Engineer: The target is a glycosyltransferase 2-like domain-containing protein from a Candidatus Parcubacteria bacterium: MSKNNHPKVSVIIPTYNRANLLPRTIKSVLNQTFRDFELIIVDDGSTDNTKQVIERFQTDLRVKYIYQENSGGPAKINAFIDFI

The starting nanobody is: QVQLQESGGGLVQAGGSLRLSCATSTHLTSSLTIAWFRQAPGKEREFVAVLPIGSGSTDYANSVKNRFTISRDNAKNTVYLQMNSLKPEDTAVYYCAAFRLAYVGGLPPYIVNWGQGTQVTVSS

Modelled complex:
Amino acid sequence: MSKNNHPKVSVIIPTYNRANLLPRTIKSVLNQTFRDFELIIVDDGSTDNTKQVIERFQTDLRVKYIYQENSGGPAKINAFIDFI
Amino acid sequence: QVQLQESGGGLVQAGGSLRLSCATSTHLTSSLTIAWFRQAPGKEREFVAVLPIGSGSTDYANSVKNRFTISRDNAKNTVYLQMNSLKPEDTAVYYCAAFRLAYVGGLPPYIVNWGQGTQVTVSS
């Protein structure tokens, strides 16, 4: 398995000001028996400690963090497509 | 869990056409969105086209608008990418991807399943 290629599964968690809830969700994803995936956290402009919480999980190389400015609209699948 | 298999790639001369197929292991349900991406040598994977199966509209990367068309055949559980007026810069491995929500009821996270890819080579 090449770490530089896209894995067969990507898991995308959009988030905004949910630092208290993220660790449970991230742990649930990372503890899956299927392991050939990337986990992409898309931070839509959080002002809480979301970044610091996610940084604790980035020792797992599958975890990627993307920060983007809040656009003021609801998240859409097309916005995630542009990130990928 | 959706498994995807691309086909239809090959060598074609500039100006030619190809139709790529993305066969899914499941029915094309309204909760799915199918997209095509491509990756040229030395470049990052880039978006090509998207088809929401339920509500929503198709969309295309600017570089392929008016040349590529995404469509589907629900009976065959297959999504197509019709590629017309091909250019050498369209040369890439083309991947289909299925986007879905992980849980019933529409809750995040979103799950993306990728196909293995099919090579398209456009010669001048």

How does it sit?

Analyst: Every structure and outcome here is a computational prediction, not a measurement. Numbering is sequential along each chain. Binder Tyr110, Val112 and Trp114 form backbone hydrogen bonds with target Ile12, Ser10 and Lys8, like an added sheet strand. Binder Phe47, Val50 and Phe99 cover target Ile81.

Engineer: The first trial is Pro108→Ile/Tyr110→Val. The proline grazes target Pro14, and the tyrosine rests against target Pro14 and Ile77. What happens?

Analyst: It scores far below the start, with no reliable binding arrangement. Valine may be too short to cover that surface, though losing proline could also disturb the loop.

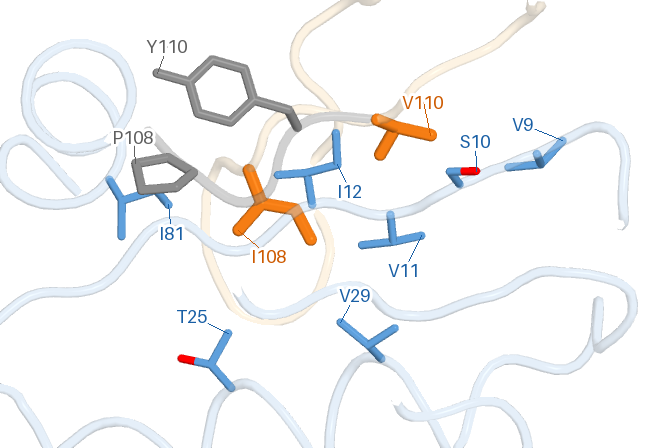
Pro108→Ile/Tyr110→Val near target Val11 and Ile12, with old side chains gray, new ones orange and target residues blue. Dashes in these pictures mark polar contacts in a single prediction; the text counts only contacts that most of the models share.

Engineer: And Tyr110→Asn/Ile111→Trp? The isoleucine lies against target Val11.

Analyst: By the score it is far inferior, and its placement is uncertain. Polar asparagine probably suits the nonpolar patch poorly, and tryptophan may crowd the strand.

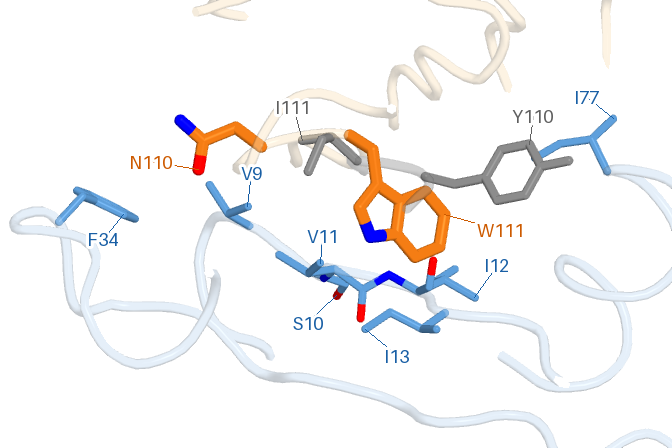
Tyr110→Asn/Ile111→Trp, overlaid on the earlier pose, near target Val11, Ile12 and Ile77.

Engineer: What about Phe99→Tyr/Tyr110→Phe? Phe99 touches target Ile77 and Ile81.

Analyst: That scores below the start. Phe110 keeps the tyrosine's contacts, but binder Tyr99 and Val50 lose target Ile81. Moving a hydroxyl between these rings may loosen the hydrophobic packing.

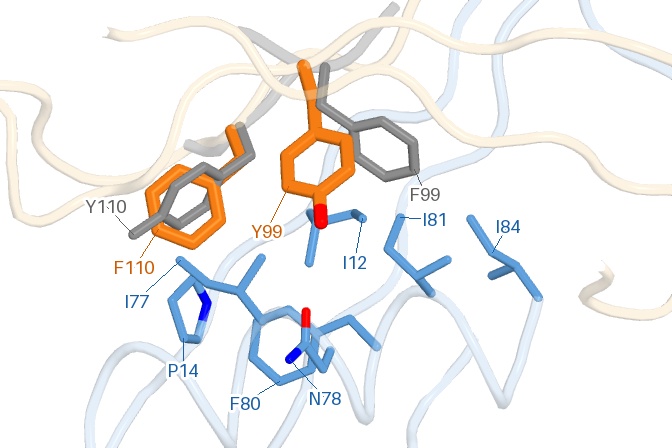
Phe99→Tyr/Tyr110→Phe with target Pro14, Ile77 and Ile81.

Engineer: Next is Pro109→Ile/Val112→Ser. The proline skims target residues 11 to 13, while the valine packs against target Ser10 and Ile12.

Analyst: It scores about level, so the start remains the current lead. Ile109 meets target Val11 and Ile13, and binder Val104 reaches target Thr25. Ser112 trades its packing for another hydrogen bond to target Ser10. Gains and losses may cancel.

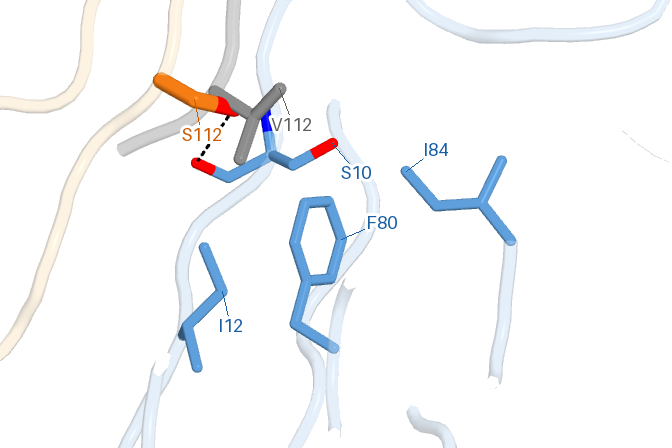
Val112→Ser beside target Ser10 and Ile12.

Engineer: How about Thr33→Lys/Val112→Ser? Thr33, in CDR1, only brushes target Ile77.

Analyst: This falls far below the current lead, without a dependable placement. The serine was tolerated alongside Ile109, so a charge near hydrophobic Ile77 is one suspect.

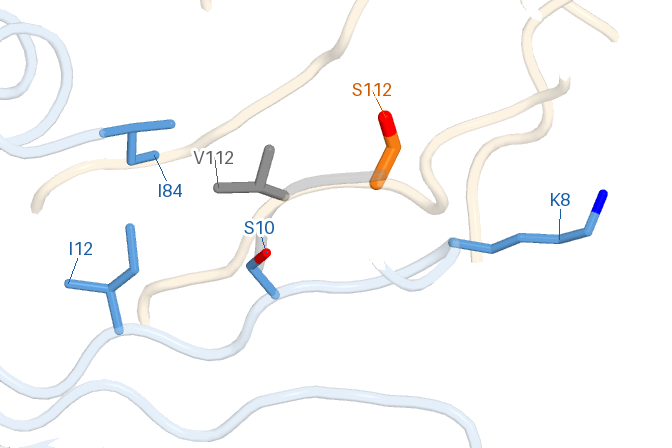
Val112→Ser, overlaid on the earlier pose, beside target Ser10 and Ile12.

Engineer: Suppose both residues over target Pro14 and Val11 become leucine: Tyr110→Leu/Ile111→Leu?

Analyst: The pair is inferior by the score. Leu111 still meets target Val11, but Leu110 leaves target Pro14 and touches Ile12, Lys76 and Ile77. Binder Val50 and Phe99 lose target Ile81, suggesting a less snug fit.

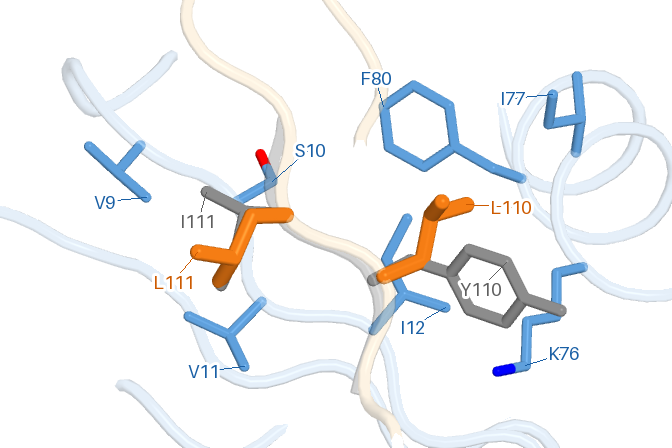
Tyr110→Leu/Ile111→Leu with target Val11, Lys76 and Ile77.

Engineer: And Tyr110→Phe/Ile111→Leu, at the same contacts?

Analyst: It also scores below the current lead. Both retain their target partners, yet the same Ile81 contacts disappear. Tyrosine's hydroxyl or isoleucine's strand-favoring branching may matter.

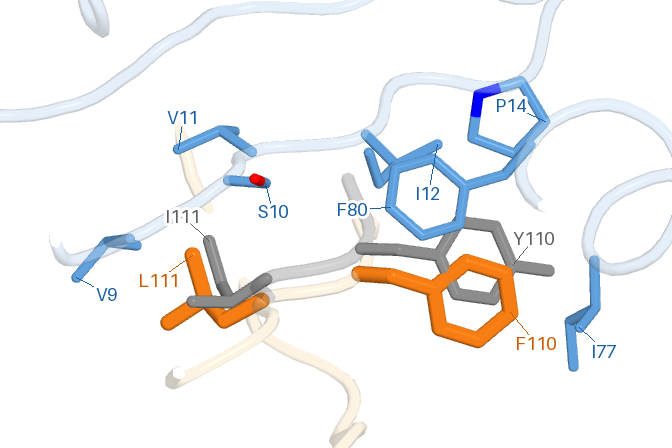
Tyr110→Phe/Ile111→Leu with target Val11, Pro14 and Ile77.

Engineer: Now Tyr110→Asp/Asn113→Ser. The asparagine lightly touches target Lys8 and Val9.

Analyst: The score is far lower, and no trustworthy complex emerges. Burying a carboxylate against target Pro14 and Ile77 would probably be costly.

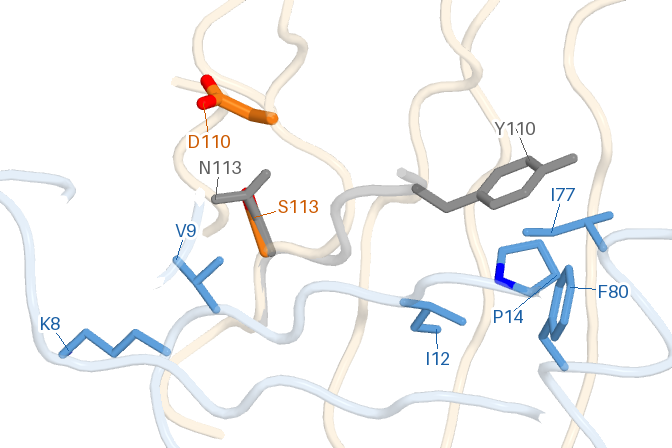
Tyr110→Asp/Asn113→Ser, overlaid on the earlier pose, near target Lys8, Pro14 and Ile77.

Engineer: What of Thr33→Leu/Ile111→Leu, by target Ile77 and Val11 respectively?

Analyst: It is far inferior by the score, with its position unresolved. Other Leu111 variants still dock, which casts suspicion on the extra bulk at binder position 33.

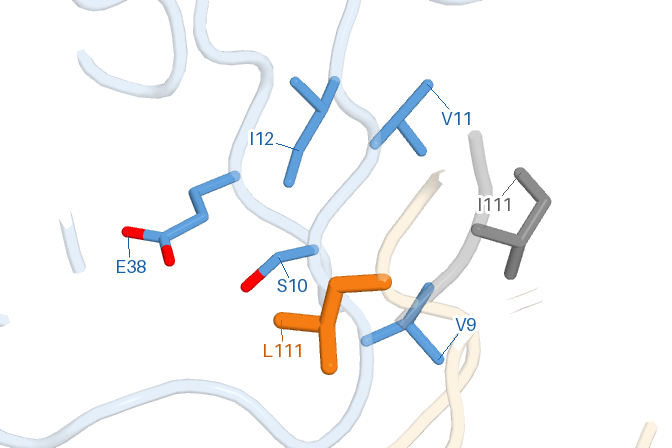
Ile111→Leu, overlaid on the earlier pose, beside target Val11.

Engineer: Then Leu101→Trp/Tyr110→Phe? Leu101 has no lasting target contact.

Analyst: This scores below the current lead. Trp101 only grazes target Pro14, while Phe110 no longer packs there. Binder Val50 loses target Ile81, as in every Phe110 variant, so the missing hydroxyl may affect how the binder sits.

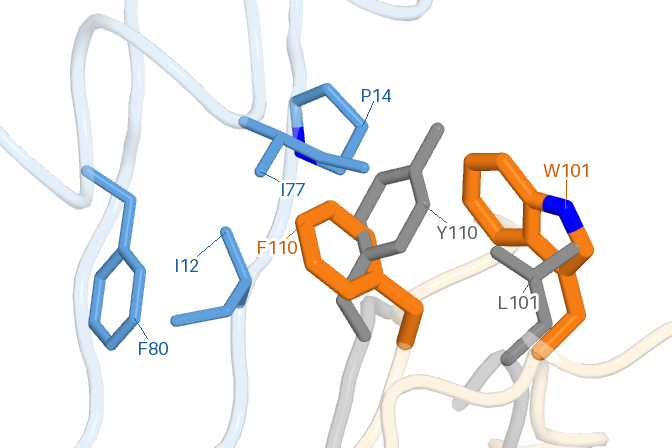
Leu101→Trp/Tyr110→Phe with target Ile12, Pro14 and Ile77.

Engineer: Consider Tyr103→Arg/Val112→Asn. Tyr103 makes no consistent contact, unlike Val112 on target Ser10 and Ile12.

Analyst: It lands far below the current lead and has no convincing placement. Asparagine favors strands less than valine and may weaken the pairing, though the arginine could contribute.

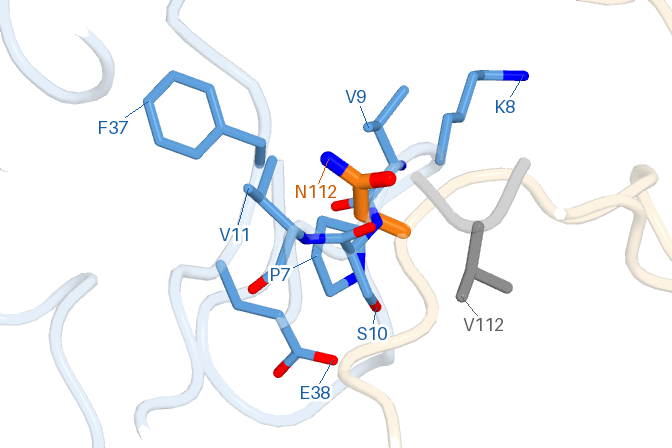
Val112→Asn, overlaid on the earlier pose, near target Val9, Ser10 and Val11.

Engineer: And Tyr110→Met/Val112→Ser, where both originals pair with the target strand?

Analyst: Far inferior by the score, with no settled arrangement. Losing the ring and the branched side chain together probably leaves those backbone bonds poorly supported.

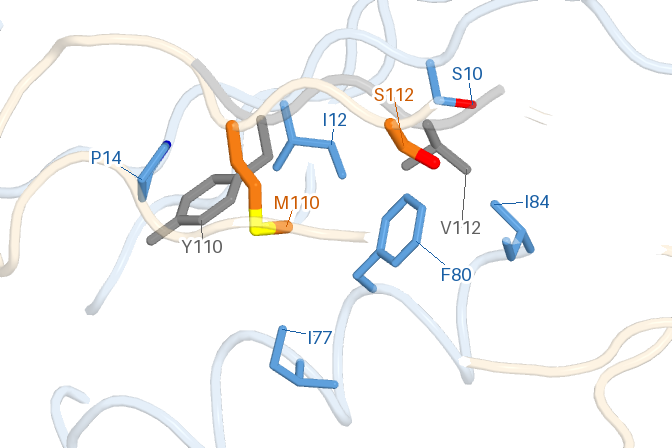
Tyr110→Met/Val112→Ser with target Ser10, Ile12 and Pro14.

Engineer: What about Pro52→Arg/Val104→Ala, in CDR2 and CDR3? Neither original steadily touches the target.

Analyst: This scores above the start and becomes the current lead. The binder shifts, and its Phe99 leaves target Ile77 and Ile81. Arg52 just brushes target Phe83 and Ile84, and Ala104 makes no stable contact. The contacts don't explain the gain.

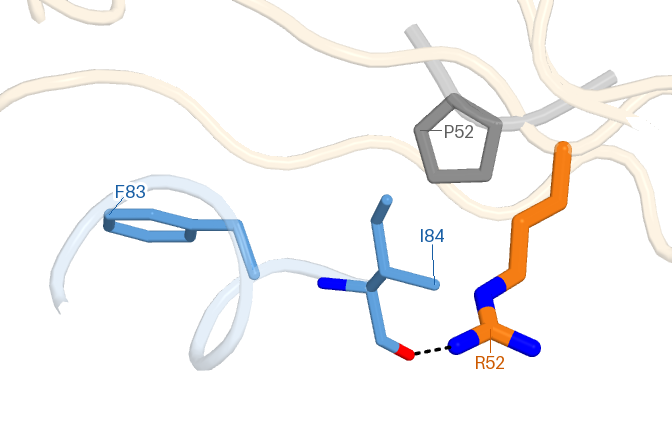
Pro52→Arg near target Phe83 and Ile84.

Engineer: On that design, Thr33→Ile/Gly105→Ala? Neither position currently holds a target contact.

Analyst: It scores below the current lead. Ile33 grazes target Ile77, and Ala105 finds no partner. Enlarging residue 33 may again be unhelpful, but the contacts show no clear cause.

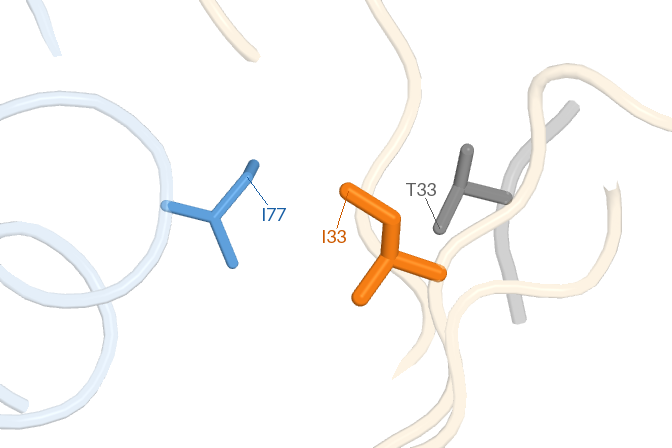
Thr33→Ile near target Ile77.

Engineer: And Tyr110→Met/Ile111→Ser? The tyrosine now lies against target Pro14 and Ile84, and the isoleucine still against target Val11.

Analyst: The score puts it far below the current lead, with docking uncertain. Serine probably leaves Val11 uncovered, and flexible methionine may substitute poorly for a ring.

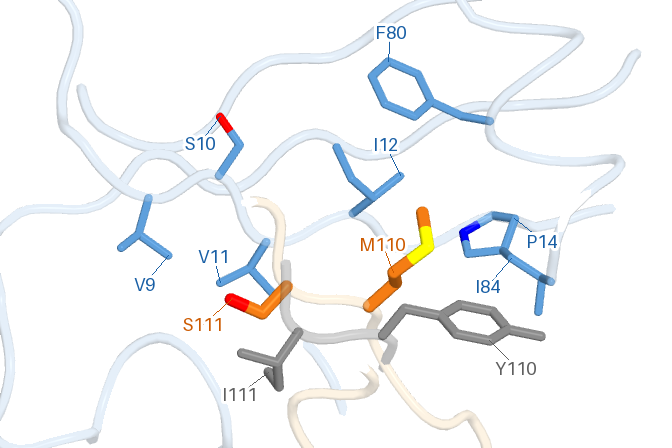
Tyr110→Met/Ile111→Ser with target Val11, Pro14 and Ile84.

Engineer: How does Gly105→Ala/Pro109→Ile fare? The glycine has no regular partner, and the proline now packs against target Val11 and Ile13.

Analyst: It is superior by the score and becomes the current lead. Ile109 keeps target Val11, and Ala105 meets target Arg24 and Thr25. Binder Ala104's backbone hydrogen-bonds to that threonine, and binder Leu107 covers target Leu21 and Thr25. Both Ile109 variants reach this helix, so replacing proline may let the loop settle there.

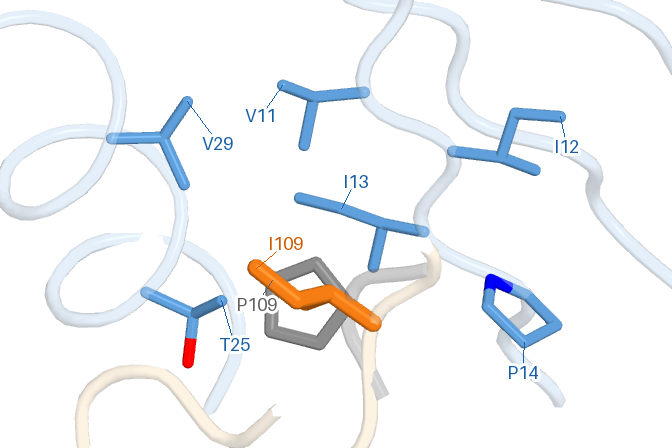
Pro109→Ile with target Val11, Ile13 and Thr25.

Engineer: Next, Leu107→Ala/Pro108→Asn. The leucine covers target Leu21 and Thr25, and the proline skims target Pro14.

Analyst: The scores are about equal, and the current lead stays. Ala107 keeps only target Thr25, and Asn108 still skims target Pro14. The backbone bond to Thr25 passes from binder Ala104 to Ala105, suggesting that the loop can adjust.

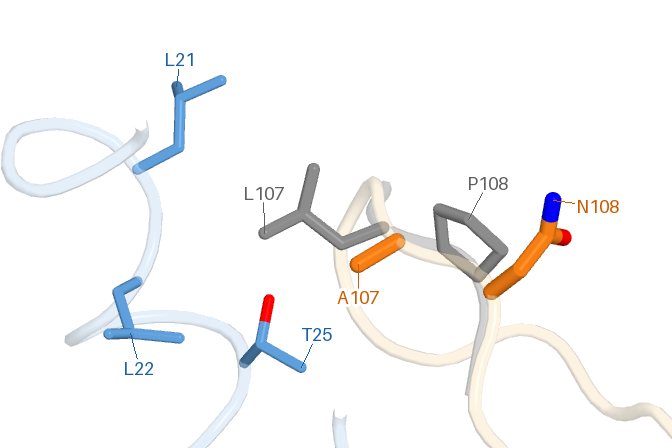
Leu107→Ala/Pro108→Asn near target Leu21, Leu22 and Thr25.

Engineer: And Leu107→Arg/Val112→Ser, changing the contacts with that helix and with target Ser10 and Ile12?

Analyst: It scores far below the current lead. The binder shifts, Arg107 hardly reaches the helix, and binder Ala104 and Ala105 lose target Thr25. Ser112 hydrogen-bonds to target Ser10 but gives up its packing. Both contact areas probably weaken together.

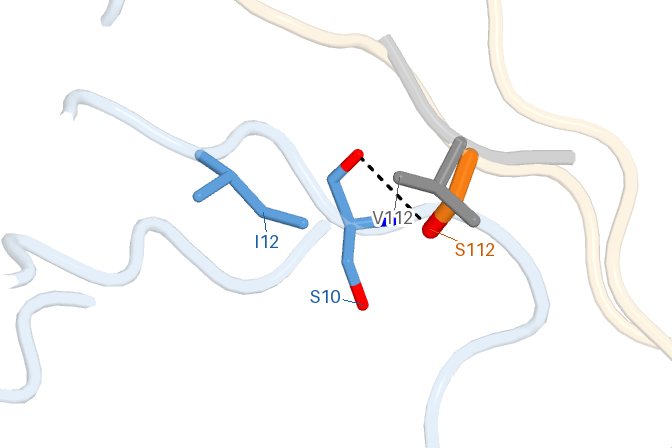
Val112→Ser beside target Ser10 and Ile12.

Engineer: Which design is best overall?

Analyst: The one carrying Pro52→Arg/Val104→Ala/Gly105→Ala/Pro109→Ile. It scores far above the start, with a confidently predicted interface: QVQLQESGGGLVQAGGSLRLSCATSTHLTSSLTIAWFRQAPGKEREFVAVLRIGSGSTDYANSVKNRFTISRDNAKNTVYLQMNSLKPEDTAVYYCAAFRLAYAAGLPIYIVNWGQGTQVTVSS

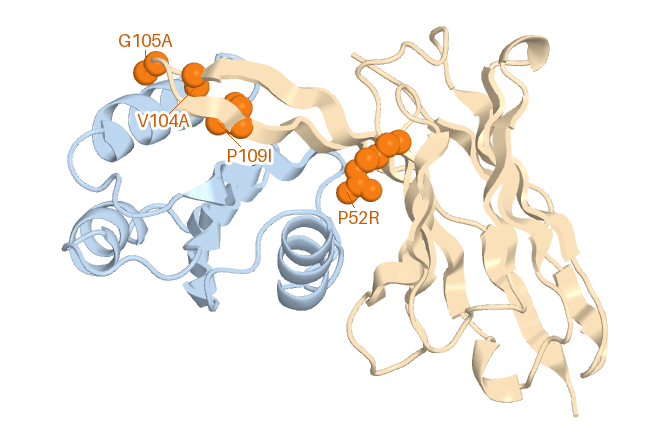
The final complex, with the target pale blue, the binder pale orange and the replaced side chains as orange spheres.

Engineer: What does this target want from a binder?

Analyst: The predictions favor backbone pairing of binder Tyr110, Val112 and Trp114 with target Ile12, Ser10 and Lys8. They favor tyrosine at 110 over target Pro14, with branched hydrophobic residues at 109 and 111 against target Val11 and at 112 against target Ile12. Binder framework Phe37 and Phe47 cover target Ile81. Alanines at 104 and 105 suit the helix around target Thr25, with leucine or alanine at 107.

They generally disfavor replacing Tyr110, putting polar residues at binder positions 111 or 112, enlarging Thr33, or placing arginine at 107. Every trial pairs two replacements, so these preferences remain inferences.